The target is a putative chloride channel protein from Cyanophyceae (cyanobacteria), and the sequence used here may be just one domain of it.

Target sequence: MKLGNYKQIPTIAALMQPFPYFAEPDTPVTEILRIMNEHDIRHLPIKQSDRIIGIVSERDLHWVANSKLVSIVNHDIPVAHVMTYNPYQVDINTPLTKVIFEMTQQKIGAAIVTSSDRLAGIVTTIDIAQALGELLESQFNYY

The binder is a 64-residue miniprotein with this starting sequence: QRQTLEEKEKELDELEKSYKELKKKSKSGKLTQEDIDKFKDKVQGASNPILFRIFSSDFEKVIQ

The site is largely helical. Target Trp63, Leu69, Ile72, Val73 and Val82 form a hydrophobic surface, accompanied by Lys68, His81 and a loop carrying Met83 and Tyr85. The starting binder covers it with helices 1 and 3.

All structures and changes in binding described here are predictions, and none has been measured. Each step makes one or more substitutions in the parent, the best design up to that point.

## Step 1: I54T

I54T gives a better predicted binder and becomes the parent. Binder Ile54, on helix 3, lies against target Leu69, Ile77 and His81. Threonine keeps Leu69, trades Ile77 for Val73 and hydrogen bonds to His81, so a small branched side chain with a hydroxyl seems to suit this partly polar spot. Elsewhere, binder Leu12, Ile50 and Asp58 gain contact with target Ile72, Val64 and His75 respectively, while binder Tyr19 and Lys23 loosen from Ile72 and Glu16 packs less against target Lys68.

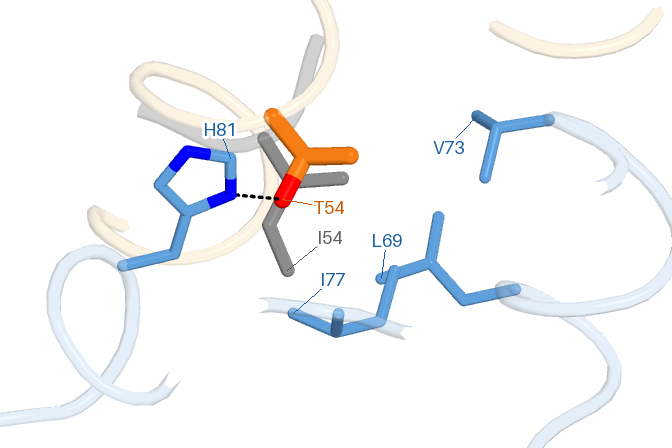
I54T with target Leu69, Val73, Ile77 and His81, showing the old side chain in gray, the new one in orange and target residues in blue. Here and below, any dashes link polar atoms that lie close in one sampled model; some don't hold up in repeat predictions, and the text doesn't count them.

## Step 2: T54Q

T54Q ranks far lower than the parent. The variant cannot be placed reliably on the target, so its contacts are unknown. Glutamine can also form hydrogen bonds, but it may be too long for the space by target Leu69 and His81 that accepts threonine and isoleucine.

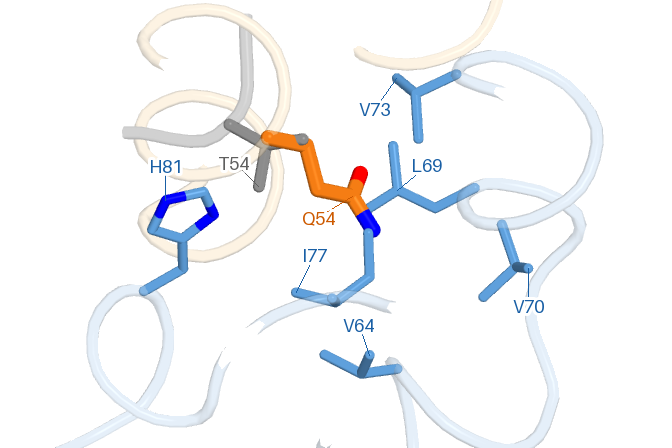
T54Q superimposed on the parent complex, near target Leu69, Val73, Ile77 and His81.

## Step 3: L51S+D58I

L51S+D58I is computed to be strongly unfavorable, and no dependable binding mode emerges. In the parent, binder Leu51 rests on target Trp63 and Leu69, while Asp58 touches target Val73 and hydrogen bonds to His75. Serine removes hydrophobic bulk and isoleucine cannot make that bond. Either loss could be responsible.

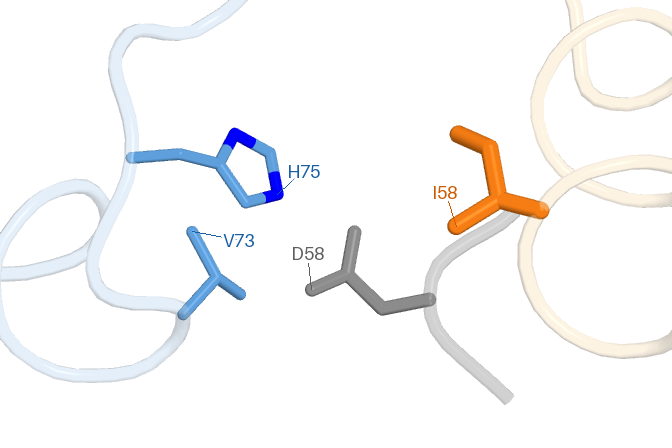
D58I overlaid on the parent complex beside target Val73 and His75.

## Step 4: I50M+D58N

With I50M+D58N, the design is a poorer predicted binder. Binder Met50 keeps the contacts of Ile50 with target Trp63, Val64 and Val82 and also reaches Leu69 and His81. Binder Asn58 retains the bond to target His75 and adds one to the Val73 backbone. These added contacts do not explain the decline, which might reflect methionine's flexibility or the lost negative charge.

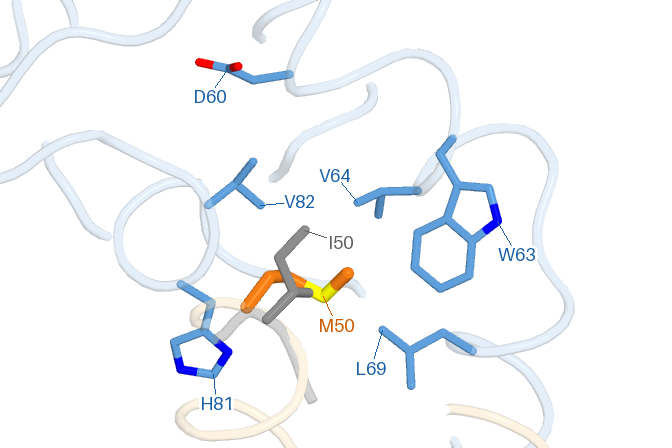
I50M among target Trp63, Val64, Leu69, His81 and Val82.

## Step 5: I50W

I50W on its own ranks much lower. Binder Ile50 fits against target Trp63, Val64 and Val82, whereas the tryptophan variant has no well-defined position on the target. The likely reading is that this hydrophobic spot has too little room for a rigid indole ring.

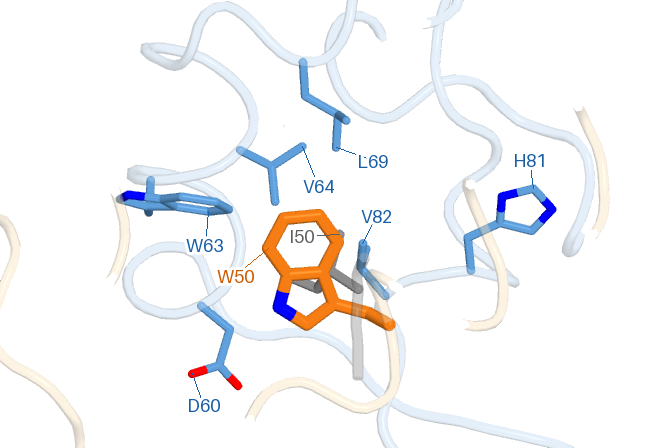
I50W with target Trp63, Val64, Leu69 and Val82.

## Step 6: E16K+Y19N

E16K+Y19N makes a far poorer predicted binder, whose bound arrangement is uncertain. On the parent's helix 1, Glu16 forms a salt bridge with target Lys68 and touches Ile72, which binder Tyr19 only grazes. Placing a positive charge beside Lys68 plausibly turns attraction into repulsion, though losing the aromatic ring may also matter.

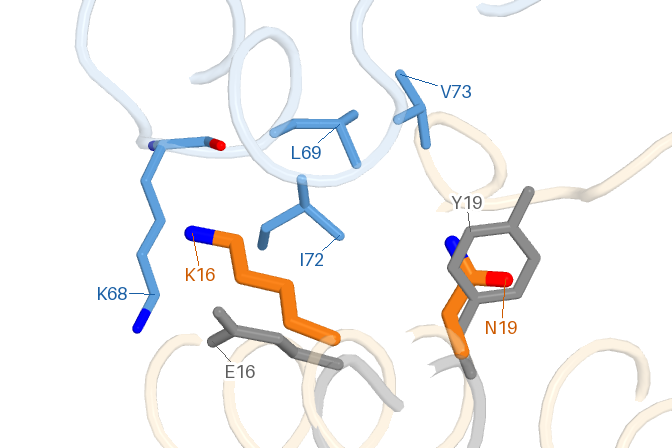
E16K+Y19N superimposed on the parent complex, with target Lys68, Leu69, Ile72 and Val73.

## Step 7: L51T+R53T

The pair L51T+R53T ranks far lower and yields no trustworthy complex. Binder Arg53 normally hydrogen bonds to the backbone of target His81 and Met83 and lies against His81 and Tyr85. Threonine is probably too short to do this, or to replace binder Leu51 against target Trp63 and Leu69. The two effects cannot be separated.

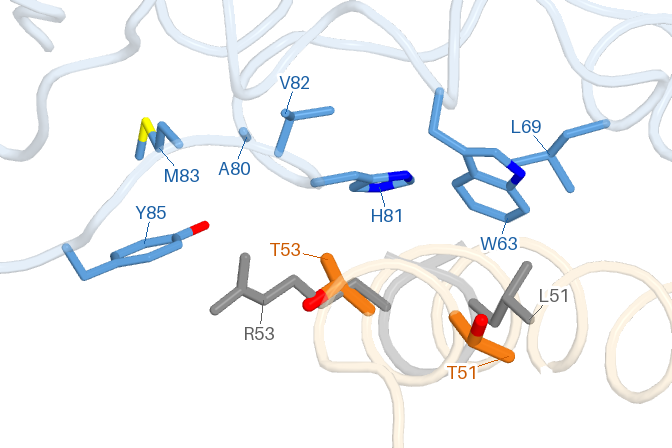
L51T+R53T overlaid on the parent complex, with target Trp63, Leu69, His81, Met83 and Tyr85.

## Step 8: F55V

F55V is computed to be highly unfavorable. The ring of binder Phe55 spans target Leu69, Ile72 and Val73, and with valine the binder's placement becomes unreliable. Since valine is also hydrophobic, the position appears to need phenylalanine's size and shape as well. Valine's weaker preference for helices may contribute.

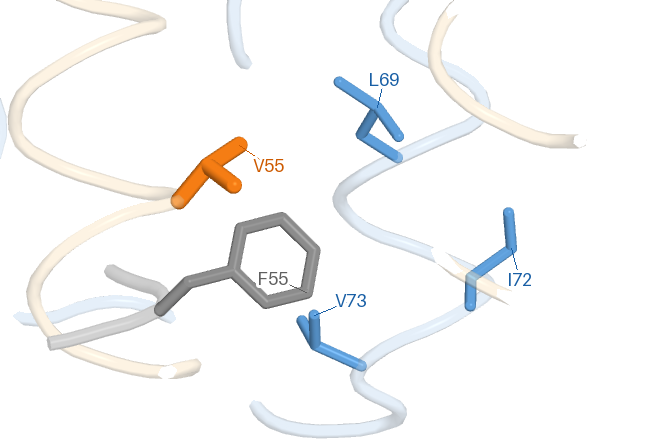
F55V beside target Leu69, Ile72 and Val73.

## Step 9: R53V+D58F

R53V+D58F is a much poorer predicted binder. Binder Val53 still touches target His81 but loses Tyr85 and the backbone hydrogen bonds. Binder Phe58 spreads over target Val73, His75, Pro78 and His81, giving up the bond to His75. Helix 1 also gains some packing, yet the extra nonpolar contact apparently cannot replace the polar interactions.

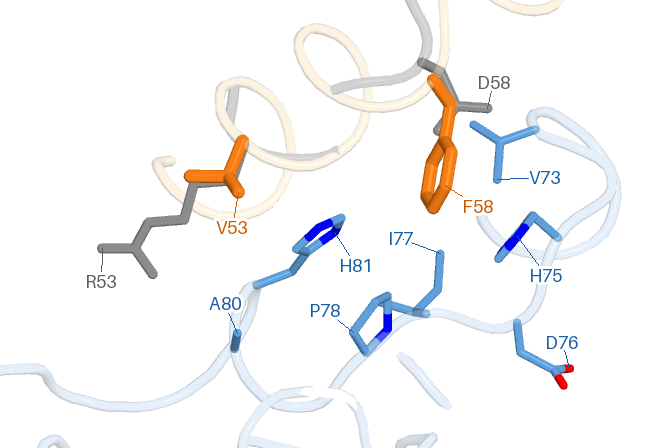
R53V+D58F with target Val73, His75, Pro78 and His81.

## Step 10: I50W+F55W

I50W+F55W ranks far below the parent, with no credible bound structure. Both substitutions enlarge binder side chains that sit on the target's hydrophobic surface, so crowding is a reasonable guess. I50W alone already causes a large drop, which leaves the effect of Trp55 unknown.

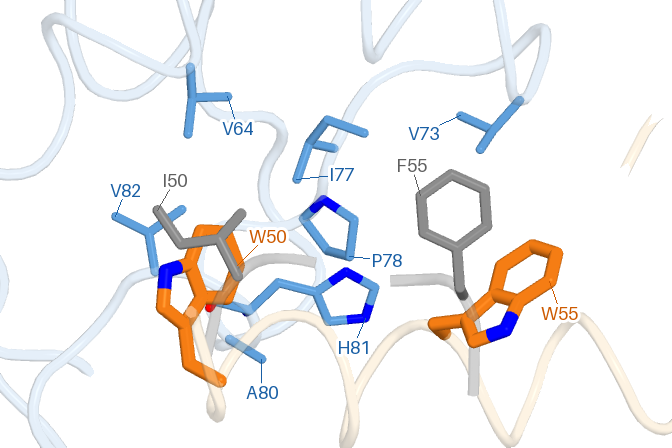
I50W+F55W placed on the parent complex, with target Val64, Val73, Ile77, His81 and Val82.

## Step 11: E9D+D58S

E9D+D58S is computed to be favorable, and both substitutions carry forward. Binder Asp9 preserves the hydrogen bond of Glu9 to target Trp63. Binder Ser58 still touches target Val73 and bonds to His75, though it no longer packs against that histidine, and binder Tyr19 returns to target Ile72. The shorter Asp9 may make its bond with less loss of flexibility, but neither substitution can be credited alone.

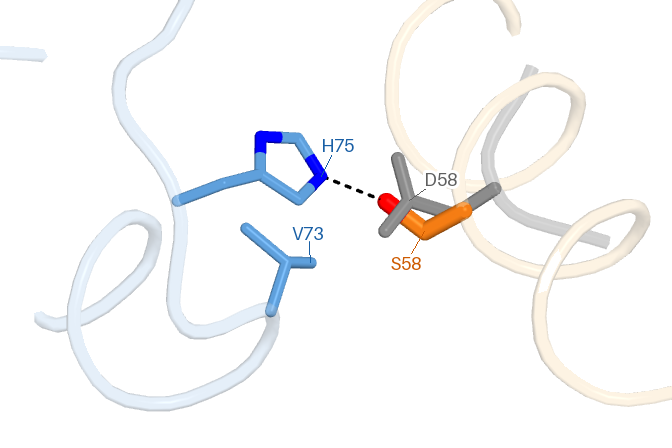
D58S next to target Val73 and His75.

## Step 12: K20N+S58E

K20N+S58E ranks about level with the parent and is not kept. Binder position 20 has no consistent target contact as lysine or asparagine. Glu58, like serine, touches target Val73 and bonds to His75. Binder Lys61 gains its own bond to His75, without a net predicted benefit.

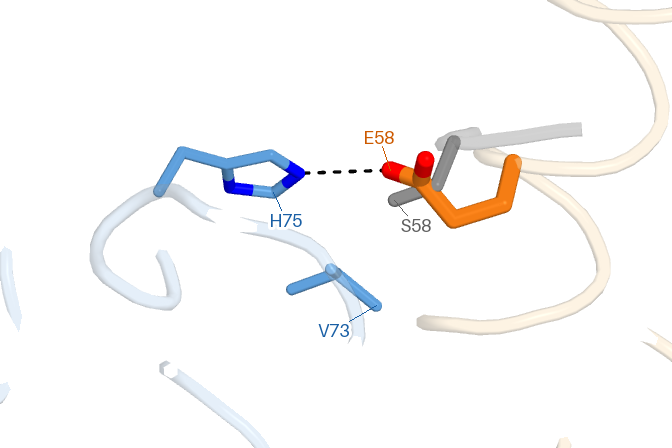
S58E with target Val73 and His75.

## Step 13: K23R

K23R leaves predicted binding essentially unchanged, so the parent stays. Lysine and arginine at this helix 1 position both only brush target Ile72. Exchanging similar charges at the edge of the interface presumably alters little.

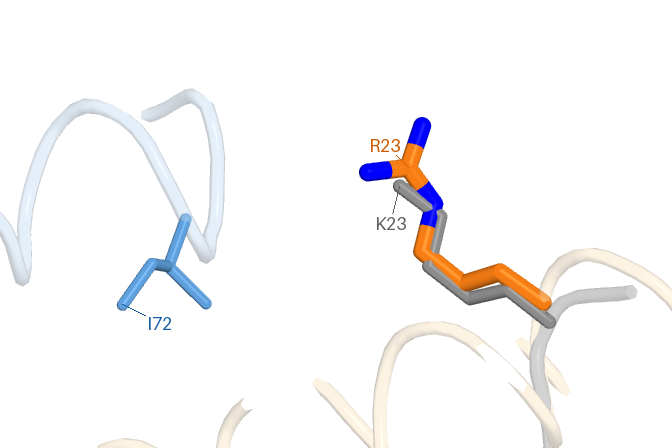
K23R near target Ile72.

## Step 14: N48S+L51K

N48S+L51K produces a far poorer predicted binder that cannot be positioned with any certainty. Binder Asn48, in a loop, makes only glancing contact with target Trp63, whereas Leu51 sits against both Trp63 and Leu69. Burying a charge there is the likelier cause, although the loop substitution is not tested separately.

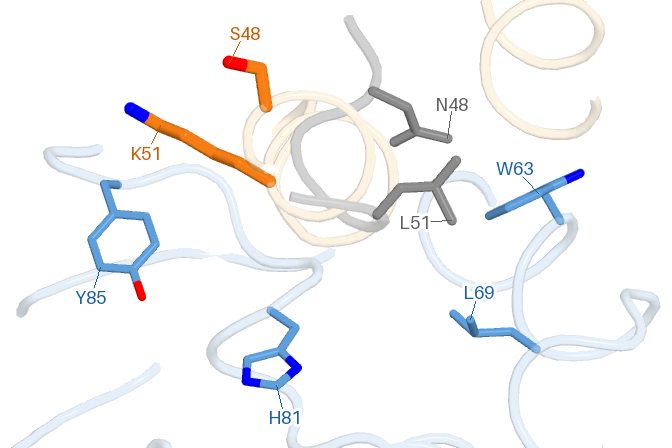
N48S+L51K superimposed on the parent complex, with target Trp63, Leu69, His81 and Tyr85.

## Step 15: L12R+D13S

L12R+D13S is computed to be very unfavorable. Binder Leu12 contacts target Trp63, Lys68, Leu69 and Ile72, and arginine retains only Ile72. Binder Ser13 loses the salt bridge of Asp13 to Lys68, and the bridge from binder Glu16 disappears too. Helix 1 thus gives up both hydrophobic packing and charge pairing, which probably explains the size of the drop.

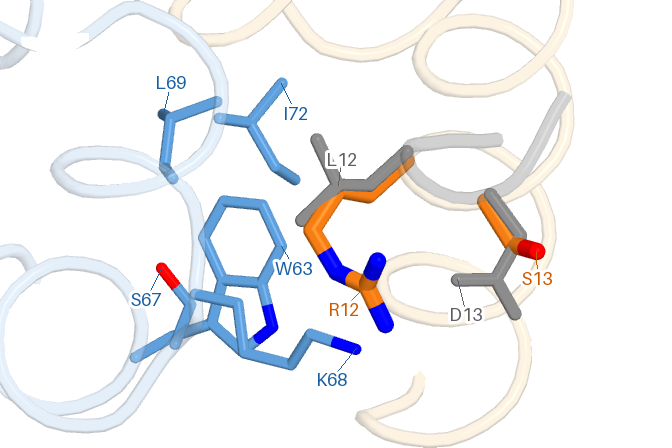
L12R+D13S with target Trp63, Lys68, Leu69 and Ile72.

## Step 16: R53W+T54E

The design with R53W+T54E ranks much lower. Binder Trp53 touches target His81 but lacks arginine's backbone bonds and its contact with Tyr85. Binder Glu54 keeps target Leu69, shifts from Val73 to Ile77 and bonds to both His75 and His81, while binder Ser58 loses its bond to His75. Losing the arginine, lengthening position 54, or both could account for the result.

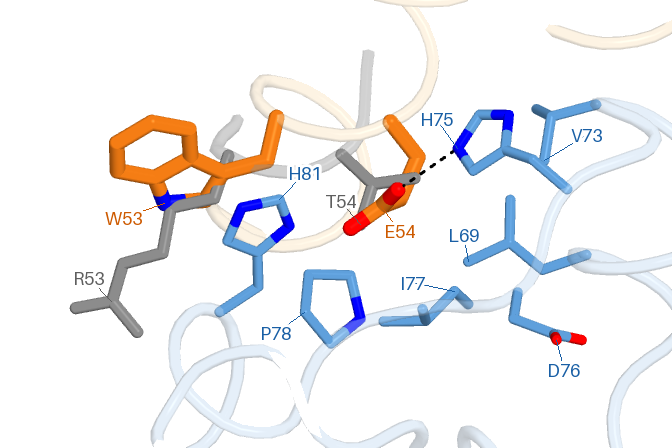
R53W+T54E among target Leu69, Val73, His75, Ile77 and His81.

## Step 17: L5D+S58E

L5D+S58E ranks higher and becomes the parent. Binder Asp5 lies against target Trp63 as leucine does, and Glu58 maintains the contacts with target Val73 and His75. Binder Lys61 again bonds to His75, while Thr54 loses touch with Val73. S58E gives no gain alongside K20N, which hints at a role for L5D, but no variant isolates it and the contacts offer no clear explanation.

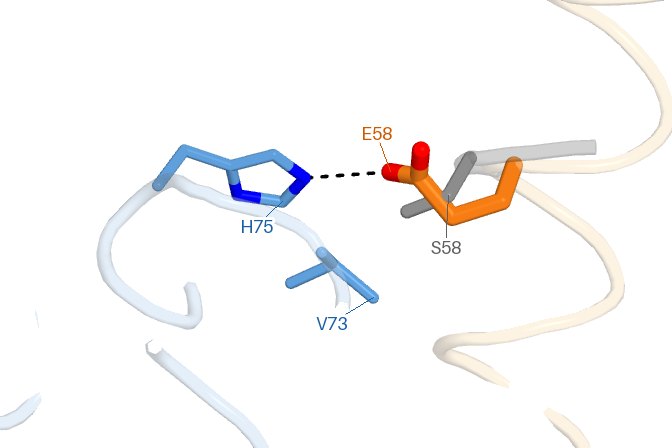
S58E beside target Val73 and His75.

## Step 18: L51K+R53Y

L51K+R53Y is computed to be strongly unfavorable, leaving the binding mode unresolved. Lysine again puts a charge where binder Leu51 meets target Trp63 and Leu69. Tyrosine is also unlikely to reproduce the bonds from binder Arg53 to the backbone of target His81 and Met83.

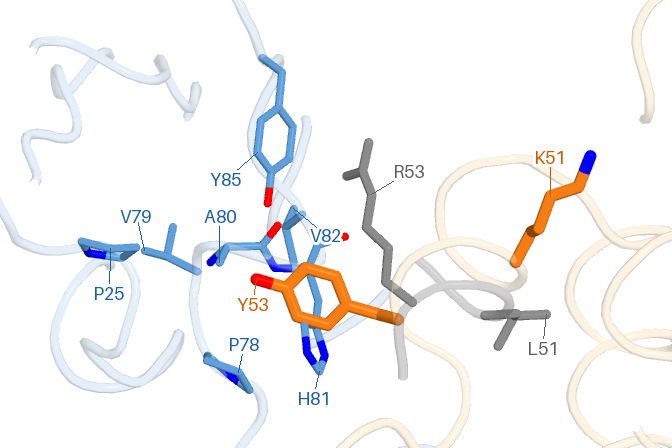
L51K+R53Y overlaid on the parent complex, with target Ala80, His81, Val82 and Tyr85.

## Step 19: Y19F+K61R

Y19F+K61R is a poorer predicted binder, and the parent is retained. Binder Tyr19 rests on target Ile72, while phenylalanine only skims Ile72 and Val73. Binder Arg61 loses the hydrogen bond that lysine makes to target His75. Both substitutions are conservative, but each loosens a peripheral contact, and either may contribute.

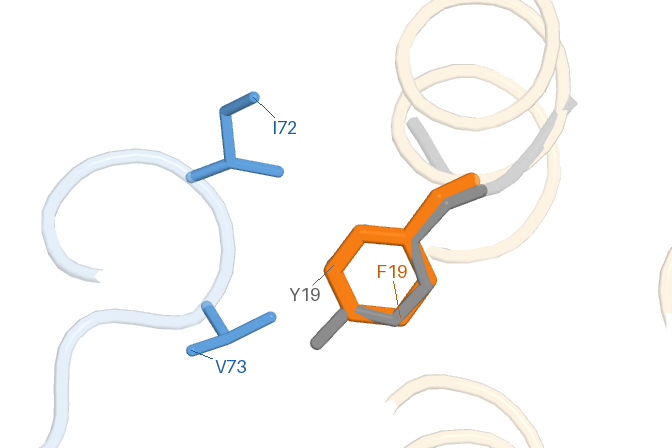
Y19F near target Ile72 and Val73.

## The resulting design

The best design is the one from step 17, which carries L5D+E9D+I54T+D58E relative to the start. It ranks far higher than the starting design, and its interface is predicted with confidence.

Final sequence: QRQTDEEKDKELDELEKSYKELKKKSKSGKLTQEDIDKFKDKVQGASNPILFRTFSSEFEKVIQ

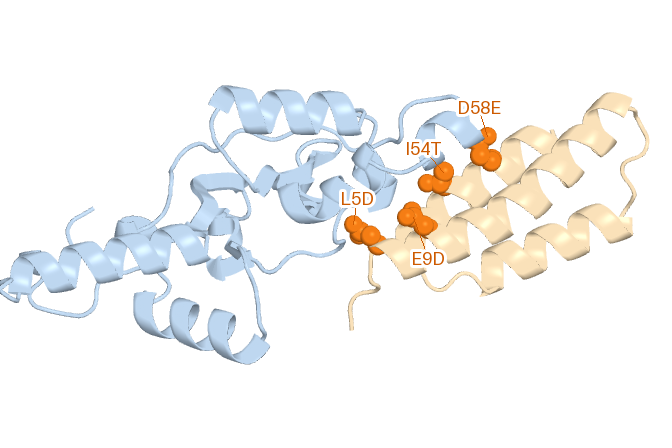
The whole final complex, with the target in pale blue, the binder in pale orange and side chains that differ from the start as orange spheres.

## What the predictions favor

The predictions favor a closely fitted hydrophobic center, with binder Leu12, Ile50, Leu51 and Phe55 covering target Trp63, Val64, Leu69, Ile72, Val73 and Val82. Single substitutions support isoleucine over tryptophan at position 50, phenylalanine over valine at 55, and a compact threonine at 54 that bonds to target His81. The evidence for Leu12 and Leu51 comes from paired substitutions, as does that for the surrounding polar residues.

Around this center, the higher-ranking binders keep Asp13 and Glu16 paired with target Lys68, an acidic residue at 9 bonded to target Trp63, and Arg53 reaching the backbone of target His81 and Met83. Binder position 58 accepts aspartate, serine or glutamate, each bonding to target His75. Binder Tyr19 and Lys61 appear worth keeping, while positions 5, 20 and 23 seem to allow some variation.

The predictions argue against polar or charged residues at binder positions 12 and 51, a positive charge facing target Lys68, much more bulk at 50, a longer polar side chain at 54 and a small one at 55. They also discourage trading the hydrogen bonds at 53 and 58 for additional hydrophobic contact.